A binder at this site has to cover a mixed surface of helices, loops and a short stretch of strand, where hydrophobic side chains lie among polar and charged ones. Burying the first kind is generally rewarding, while taking water from the second is costly unless a partner replaces it. The target is a ribosomal protein S18 acetylase RimI-like enzyme from Murimonas intestini, or possibly one domain of it.

Target sequence: MEHFIRRMRPEDYDGVNILMTILHEVHATNRPDLFKPALAPYDLEEFSGLLEDSSRIAYVAEMSGKIAGLCMASIHYPAENPITYQIPYAYITDLCVLPSCQKQGIGKMLFTHMEDFVKSLGIRQISLKVWAFNSSALSFYEDMGFSPRSYIMEKDL

The starting binder is a 63-residue helical miniprotein: MSEEEKIEEARRQIAELIEELRKIDPSLAEALARYVERFAKVQGPEETVAPLQAFVKRVKAYN

The two are predicted to dock like this:
């Protein structure tokens, strides 16, 4: 039986690179002072390392044998220190859906699948970073129940 | 061929590659067309051809 959401696999390389190019385009277009353009964010060796990293979780949405979207996260168990509680958390590093597949609920399906997995680990906190220019991503995550925790401020001199 | 002619040739190749992409996946081409133009402005048109060729080849192989 074929799954709609599944773990990322080595043969997904081309689809993942296409999706990561789209995701990078958003940043590089909106902050060309910070992000150089790129058309191949991963080489095969970097991709294999991502898949072998046991602290990383990667899902894809497969439609008609092709990758329509991805969601990646890292799992963190912070070290004890005297002034903070050690609270395990998941950090969403990437979430992207092909333009032709958008507005079909695929982003929510990917996130919900990741959320369920993170809960199954006993983890009760998920965090992420959204750039201020990315209003569509901000709206999406607010709909998923996120709220701002802190701000990184900048000033040009 | 002059430097100006080399740049114009690279621009023609970029346009052709974008049209190839549009034939394979119109939505993807629409999403990335301006990004490719920005890549060419930042890196130079000549430096854009090979990476764009590789990207289009990847999209063809994936479809």
């Amino acid at each position: 039986m074929e799954h709609f959401i599944r773990r990322m696999r080595p043969e997904d390389y081309d689809g993942v690179n296409i999706l990561m190019t789209i995701l990078h385009e958003v940043h590089a277009t909106n902050r060309p002072d910070l992000f150089k353009p790129a058309l191949a964010p991963y080489d095969l060796e970097e991709f294999s390392g991502l898949l072998e990293d046991s602290s990383r979780i990667a899902y894809v949405a497969e439609m008609s044998g092709k990758i329509a979207g991805l969601c990646m996260a890292s799992i963190h168990y912070p070290a004890e220190n005297p002034i903070t509680y050690q609270i395990p958390y998941a950090y969403i590093t990437d979430l992207c859906v092909l333009p032709s597949c958008q507005k079909q609920g695929i982003g929510k399906m990917l996130f919900t699948h990741m959320e369920d997995f993170v809960k199954s680990l006993g983890i009760r906190q998920i965090s992420l970073k959204v750039w201020a220019f990315n209003s569509s991503a901000l709206s999406f995550y607010e709909d998923m129940g996120f709220s701002p925790r802190s701000y990184i401020m900048e000033k040009d001199l | 061929m002059s430097e100006e002619e080399k740049i114009e040739e690279a621009r023609r190749q970029i346009a052709e590659l974008i049209e190839e992409l549009r034939k394979i996946d119109p939505s993807l081409a629409e999403a990335l067309a301006r990004y490719v133009e920005r890549f060419a402005k930042v890196q130079g048109p000549e430096e854009t051809v090979a990476p764009l060729q590789a990207f289009v080849k990847r999209v063809k192989a994936y479809n």

All structures and binding effects here are computed, and none is measured. Each design is made from the best one so far, called the working design, and compared with it.

## Design 1: Y35M+R38L

What happens when a tyrosine and an arginine on the binder's second helix become methionine and leucine? The starting design has no reliable placement on the target, so their original contacts are unknown.

The predicted effect is positive, and this becomes the working design. Binder M35 lies against target H24, E25, A28, P37 and A38, while binder L38 meets target A28, P32 and P37. Nonpolar side chains plausibly suit this patch of alanines and prolines, though the two mutations share the credit.

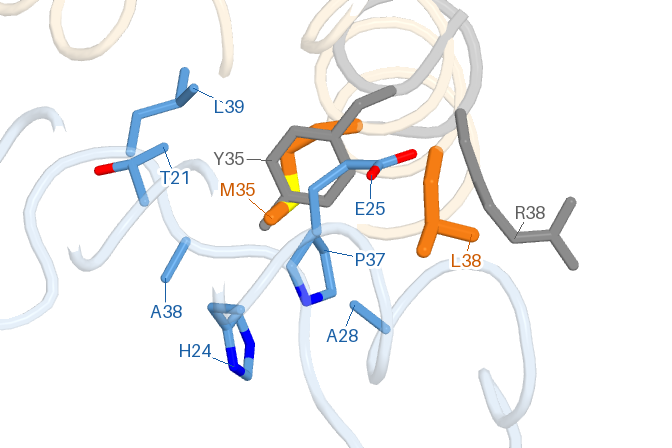
Y35M+R38L near target H24, E25, A28 and P37, with old side chains gray, new ones orange and target residues blue. Each close-up shows one of several predicted models, with close polar atoms joined by dashes; some don't hold up in repeat predictions, and the text doesn't count them.

## Design 2: A54E

Does a negative charge matter at binder A54, which sits on the third helix without any lasting target contact?

Predicted binding is about the same, and the working design stays. E54 makes no consistent contact either, and probably faces water.

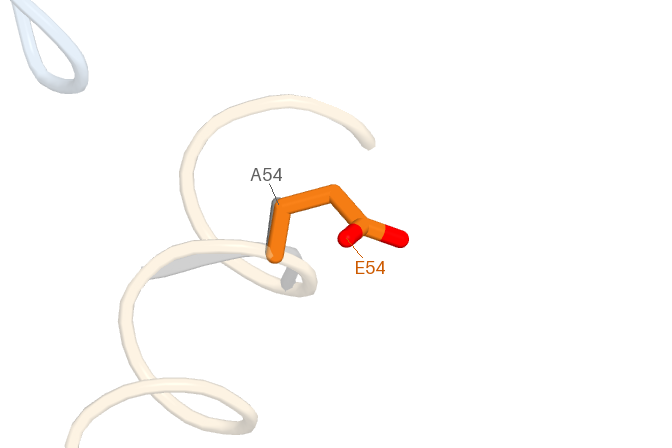
A54E, with no target residue close enough to be drawn.

## Design 3: F39Y+R58F

Binder F39 rests on target P37, A38 and L39. Binder R58 lies along target D14, N17 and I18, forming a salt bridge with D14. How do tyrosine and phenylalanine fare in their places?

This design is a poorer predicted binder, with no dependable placement. A hydroxyl may be awkward on the nonpolar loop, or a rigid ring may fit badly beside target D14. The two effects cannot be separated.

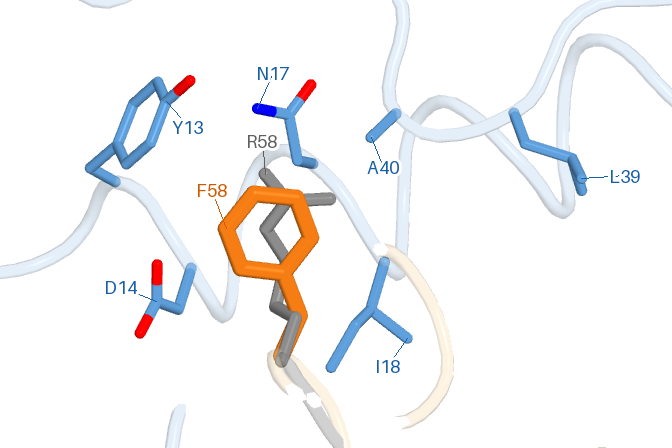
R58F beside target D14, N17 and I18.

## Design 4: A31L

Binder A31, on the second helix, only grazes target E25 and P99. What does a larger hydrophobic side chain do here?

The calculation disfavors it. L31 reaches target I22, E25 and P99, but binder S27, L32 and R34 lose their contacts with target S100, I22 and T29, respectively. Leucine seems to make room for itself at its neighbors' expense.

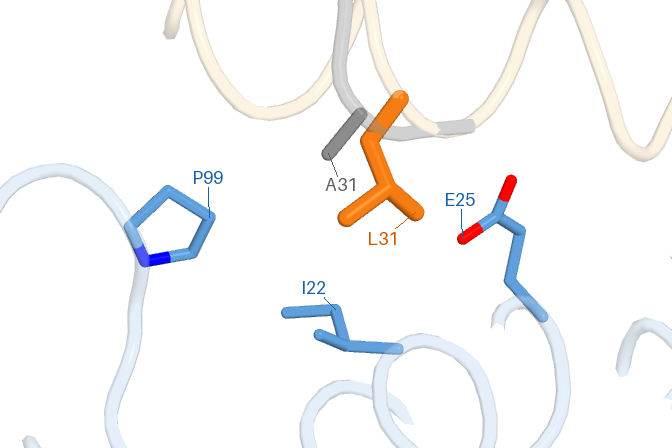
A31L among target I22, E25 and P99.

## Design 5: R34H+V42W+F55W+Y62S

Binder R34 touches target T29, binder V42 meets target P37, and binder F55 covers target I18, T21 and L39. Binder Y62 contacts target G15, I18, K66 and I67, hydrogen-bonding to the I67 backbone. What follows from replacing them all?

Predicted binding is far weaker, and the binding arrangement becomes uncertain. The bulky tryptophans could crowd the interface, but no single mutation can be blamed.

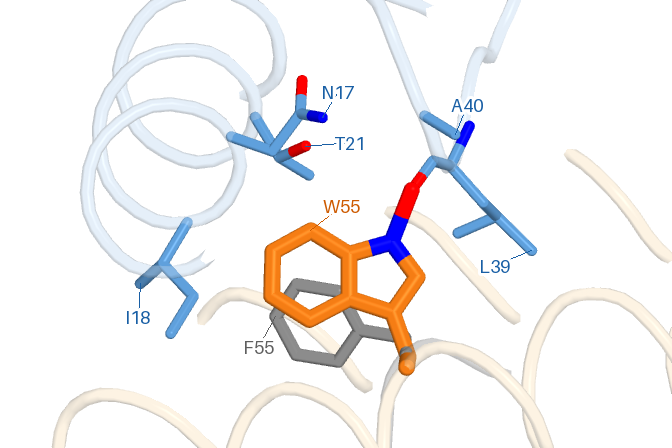
F55W near target I18, T21 and L39.

## Design 6: L38I

Binder L38 sits against target A28, P32 and P37. Is its isomer isoleucine equivalent?

The predicted effect is negative, and the binder has no reliable placement. Isoleucine branches closer to the backbone, so shape, rather than hydrophobicity alone, probably matters here.

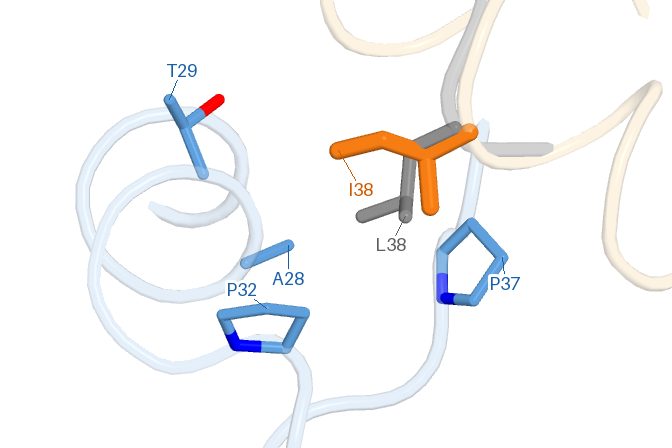
L38I beside target A28, P32 and P37.

## Design 7: L38W

How does tryptophan compare with binder L38 on that same patch of target A28, P32 and P37?

It makes a poorer predicted binder, again without a well-defined complex. The broad ring may be too large for a space that leucine fits.

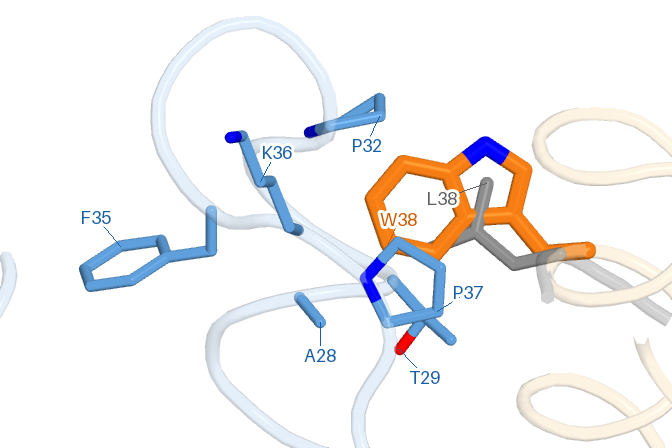
L38W near target A28, P32, F35 and P37.

## Design 8: V59I

Binder V59, on the third helix, touches target I18. What does one more carbon change?

Predicted binding is weaker. I59 still touches target I18 and finds no new partner, so the contacts leave the decline unexplained.

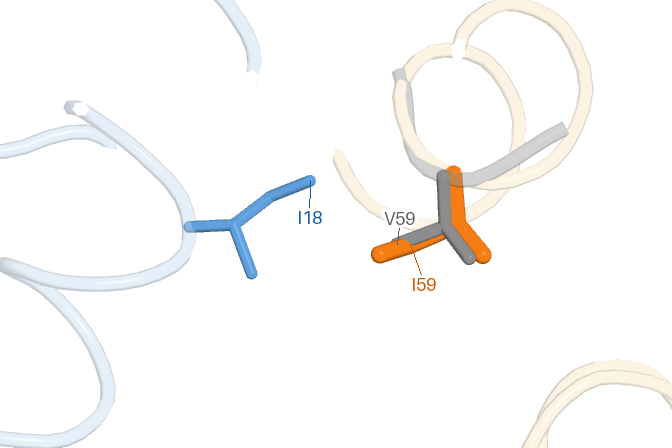
V59I next to target I18.

## Design 9: L32I+V36A+Q43Y+Y62Q

Binder L32 contacts target T21, I22 and E25, binder V36 brushes target L39, and binder Q43 has no regular partner. Binder Y62 spans target G15, I18, K66 and I67. How does the interface respond to changing them together?

The calculation heavily disfavors the combination and cannot place it with confidence. The fault could lie in the interface or in the packing of the binder's own helices, and no mutation is isolated.

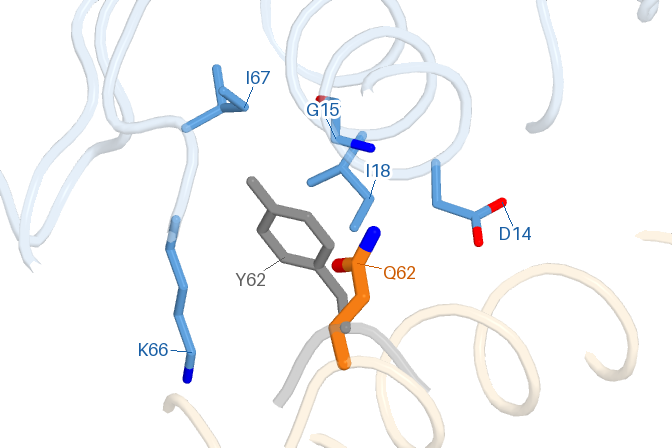
Y62Q laid onto the earlier design's pose, near target G15, I18, K66 and I67.

## Design 10: S27E+A31I+M35Y+L38R

Binder S27 touches target P99 and S100, and binder A31 skims target E25 and P99. Binder M35 and L38 cover the patch around target A28 and P37. What if the first pair grows while the second returns to its starting residues?

The result is a much poorer predicted binder, with no settled position. Undoing design 1 is a likely cause, although S27E and A31I may contribute.

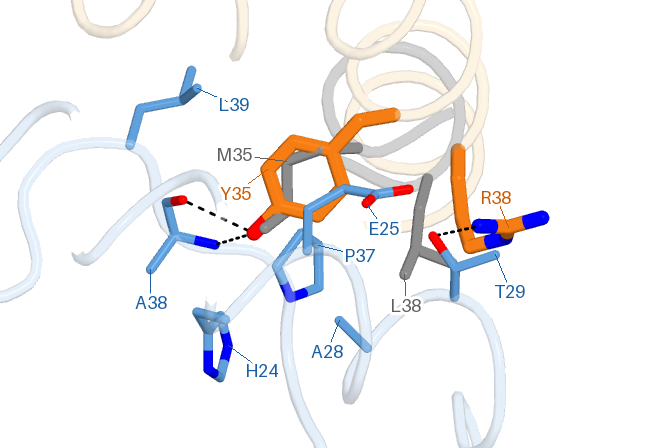
M35Y+L38R near target H24, E25, A28 and P37.

## Design 11: R58M

Binder R58 lies along target D14, N17 and I18, pairing its charge with D14. What is the effect of a neutral, flexible side chain?

Predicted binding is stronger, and R58M enters the working design. M58 touches target D14, N17 and A40, without the salt bridge. Binder D25 gains a hydrogen bond to target S100, binder F55 reaches target A40, and binder R34 shifts from target T29 to E25. Binder L32 and F39 lose target I22 and A38, respectively.

The salt bridge is thus dispensable in this setting, perhaps because exposed charges are already well served by water. The gain may come from the wider resettling.

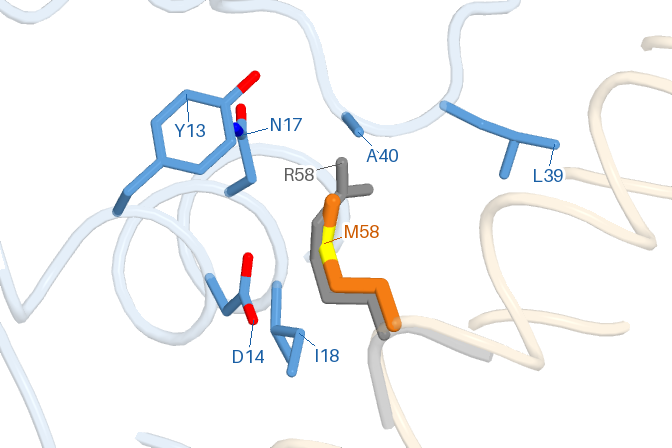
R58M beside target D14, N17, I18 and A40.

## Design 12: M35E+V36S+F39L+Y62D

Binder M35 sits between the target's H24–A28 helical stretch and its P37–A38 loop. Binder F39 touches target P37, binder V36 has no persistent contact, and binder Y62 lies by target D14, G15, I18 and K66, hydrogen-bonding to the I67 backbone. What does a more polar face do?

The predicted effect is strongly negative, and no clear complex emerges. The new acids would lie near target E25 and D14, so repulsion is plausible, as is lost hydrophobic burial.

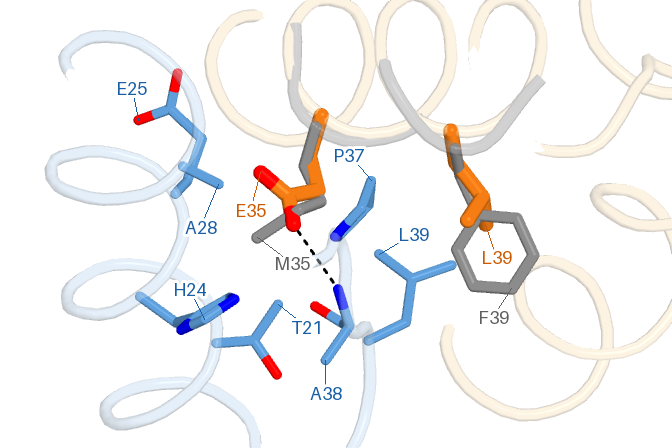
M35E+F39L near target H24, E25, P37 and L39.

## Design 13: A31V+L32I+K57R+M58R

Binder A31 has glancing contact with target E25, binder L32 touches target T21, and binder K57 has no steady partner. Binder M58 meets target D14, N17 and A40. How do three modest substitutions combine with a return to arginine at 58?

The calculation favors the set, which becomes the working design. Binder V31 contacts target I22 and E25, binder I32 and M35 reach target L39, and binder R57 stays unengaged. Binder R58 regains target I18 and the D14 salt bridge. The binder's D25 hydrogen bond and its F55 contact with target A40 disappear.

Valine may fill space at 31 without the crowding suspected for leucine, but its share is unknown. Since methionine beat arginine in design 11, the restored salt bridge cannot simply be credited.

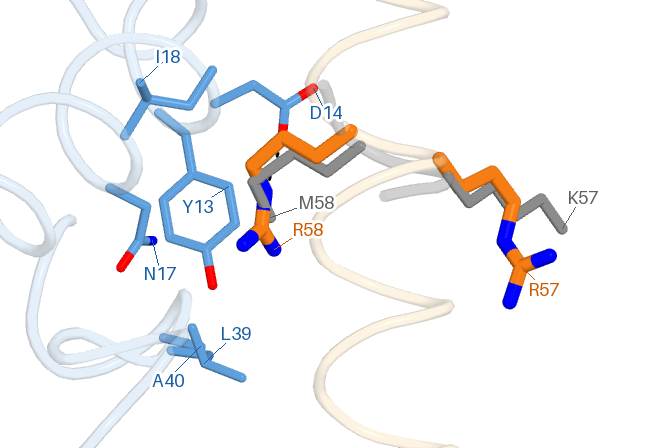
M58R+K57R near target D14, N17 and I18.

## Design 14: V31K

Binder V31 touches target I22 and the acidic E25. What happens with a positive charge in its place?

This is a poorer predicted binder. K31 keeps both contacts and forms a salt bridge with target E25, while binder I32 loses target L39. The ion pair apparently does not repay fitting a long, charged side chain beside target I22. As with leucine, size may be the difficulty.

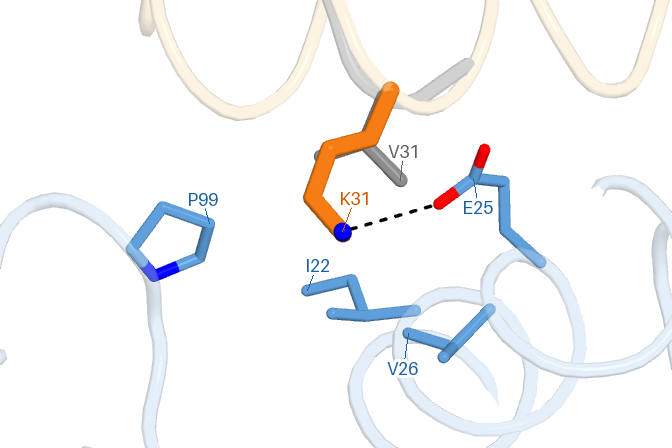
V31K beside target I22, E25 and P99.

## Design 15: F55I

Binder F55, on the third helix, covers target I18, T21 and L39. How does an aliphatic side chain compare?

Predicted binding is much weaker. I55 retains only target L39, and binder I32, L38 and R58 lose target L39, P32 and N17, respectively. New contacts from binder D25 to target S100 and binder V36 to target L39 do not compensate. The ring's reach toward target I18 and T21 probably helps seat the whole interface.

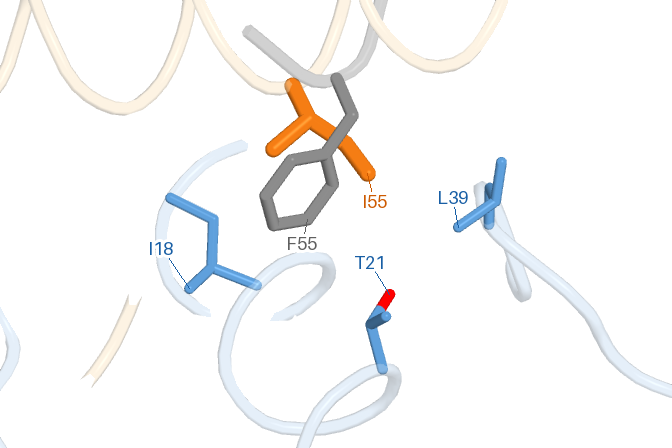
F55I near target I18, T21 and L39.

## Design 16: D25E+L38A+L52R+N63Q

Binder D25 and L52 lightly touch target S100 and L39, respectively. Binder L38 rests on target A28, P32 and P37, and binder N63 hydrogen-bonds to target K66. What comes of altering these scattered positions?

The predicted effect is severely negative, leaving the binder's position unresolved. L38A is a reasonable suspect, given that position's sensitivity in designs 6 and 7, but the other mutations may also matter.

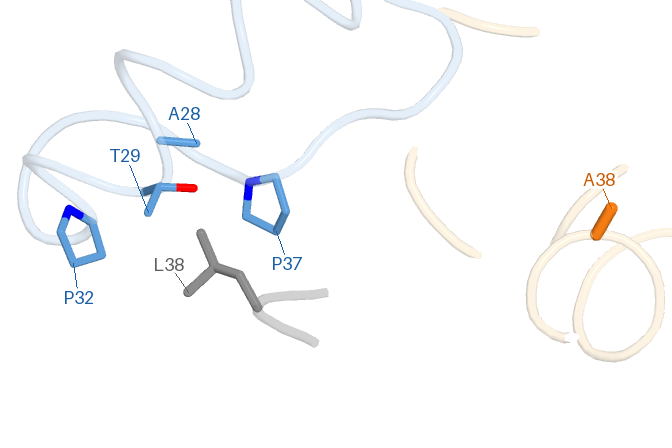
L38A laid onto the earlier design's pose, near target A28, P32 and P37.

## Design 17: Y62Q

Binder Y62 contacts target G15, I18 and K66 and hydrogen-bonds to the I67 backbone. What does glutamine do here on its own?

It yields a better predicted binder and is kept. Q62 touches only target G15. Binder D25 regains its hydrogen bond to target S100, and binder V36 and F39 pick up target L39 and A38, respectively. Binder I32 and F55 both lose target L39.

A smaller side chain may let the helices settle differently, though the contacts offer no clear explanation. Y62Q also appears in design 9, whose loss therefore probably reflects the accompanying mutations or the different background.

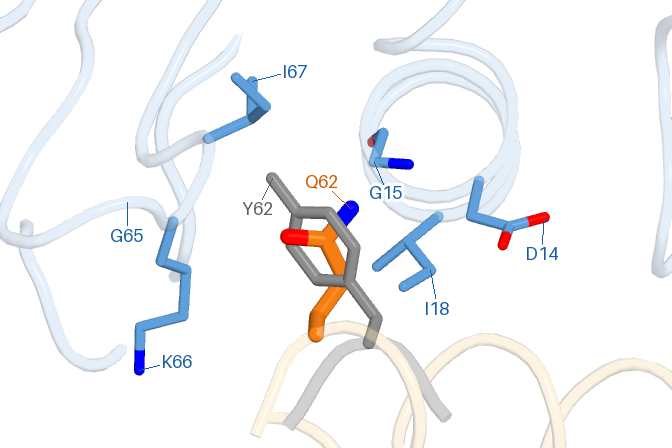
Y62Q near target G15, I18, K66 and I67.

## What the target asks of a binder

Design 17 is the best overall, with a confidently modeled interface and far stronger predicted binding than the start. It carries A31V+L32I+Y35M+R38L+K57R+Y62Q.

Final sequence: MSEEEKIEEARRQIAELIEELRKIDPSLAEVIARMVELFAKVQGPEETVAPLQAFVRRVKAQN

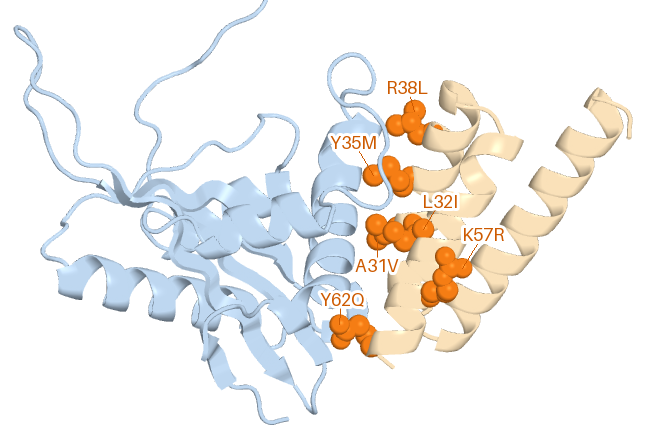
The whole final complex, with the target pale blue, the binder pale orange and side chains that differ from the start as orange spheres.

The predictions favor a closely fitted hydrophobic center. On the binder's second helix, M35 and L38, supported by F39 and V42, cover target A28 and the loop containing P32, P37, A38 and L39. Leucine is preferred at 38 over isoleucine and tryptophan, while the evidence for methionine at 35 comes only from combined mutations. Binder position 31 appears to suit a compact side chain such as valine against target I22 and E25. On the third helix, the calculation prefers phenylalanine at 55, over target I18 and T21, and valine at 59.

The polar edge appears more adaptable. Binder position 58 accepts methionine or arginine beside target D14, glutamine is favored over tyrosine at 62 in the final setting, and position 54 tolerates glutamate. In the final model, binder D25, R34 and N63 make polar contacts with target S100, E25 and K66, respectively, though none is tested alone.

The predictions argue against leucine or lysine at binder position 31, extra bulk at 38 or 59, and trading the ring at 55 for isoleucine. They also caution against judging a mutation by one salt bridge or hydrogen bond, because its effect on the rest of the interface can matter more.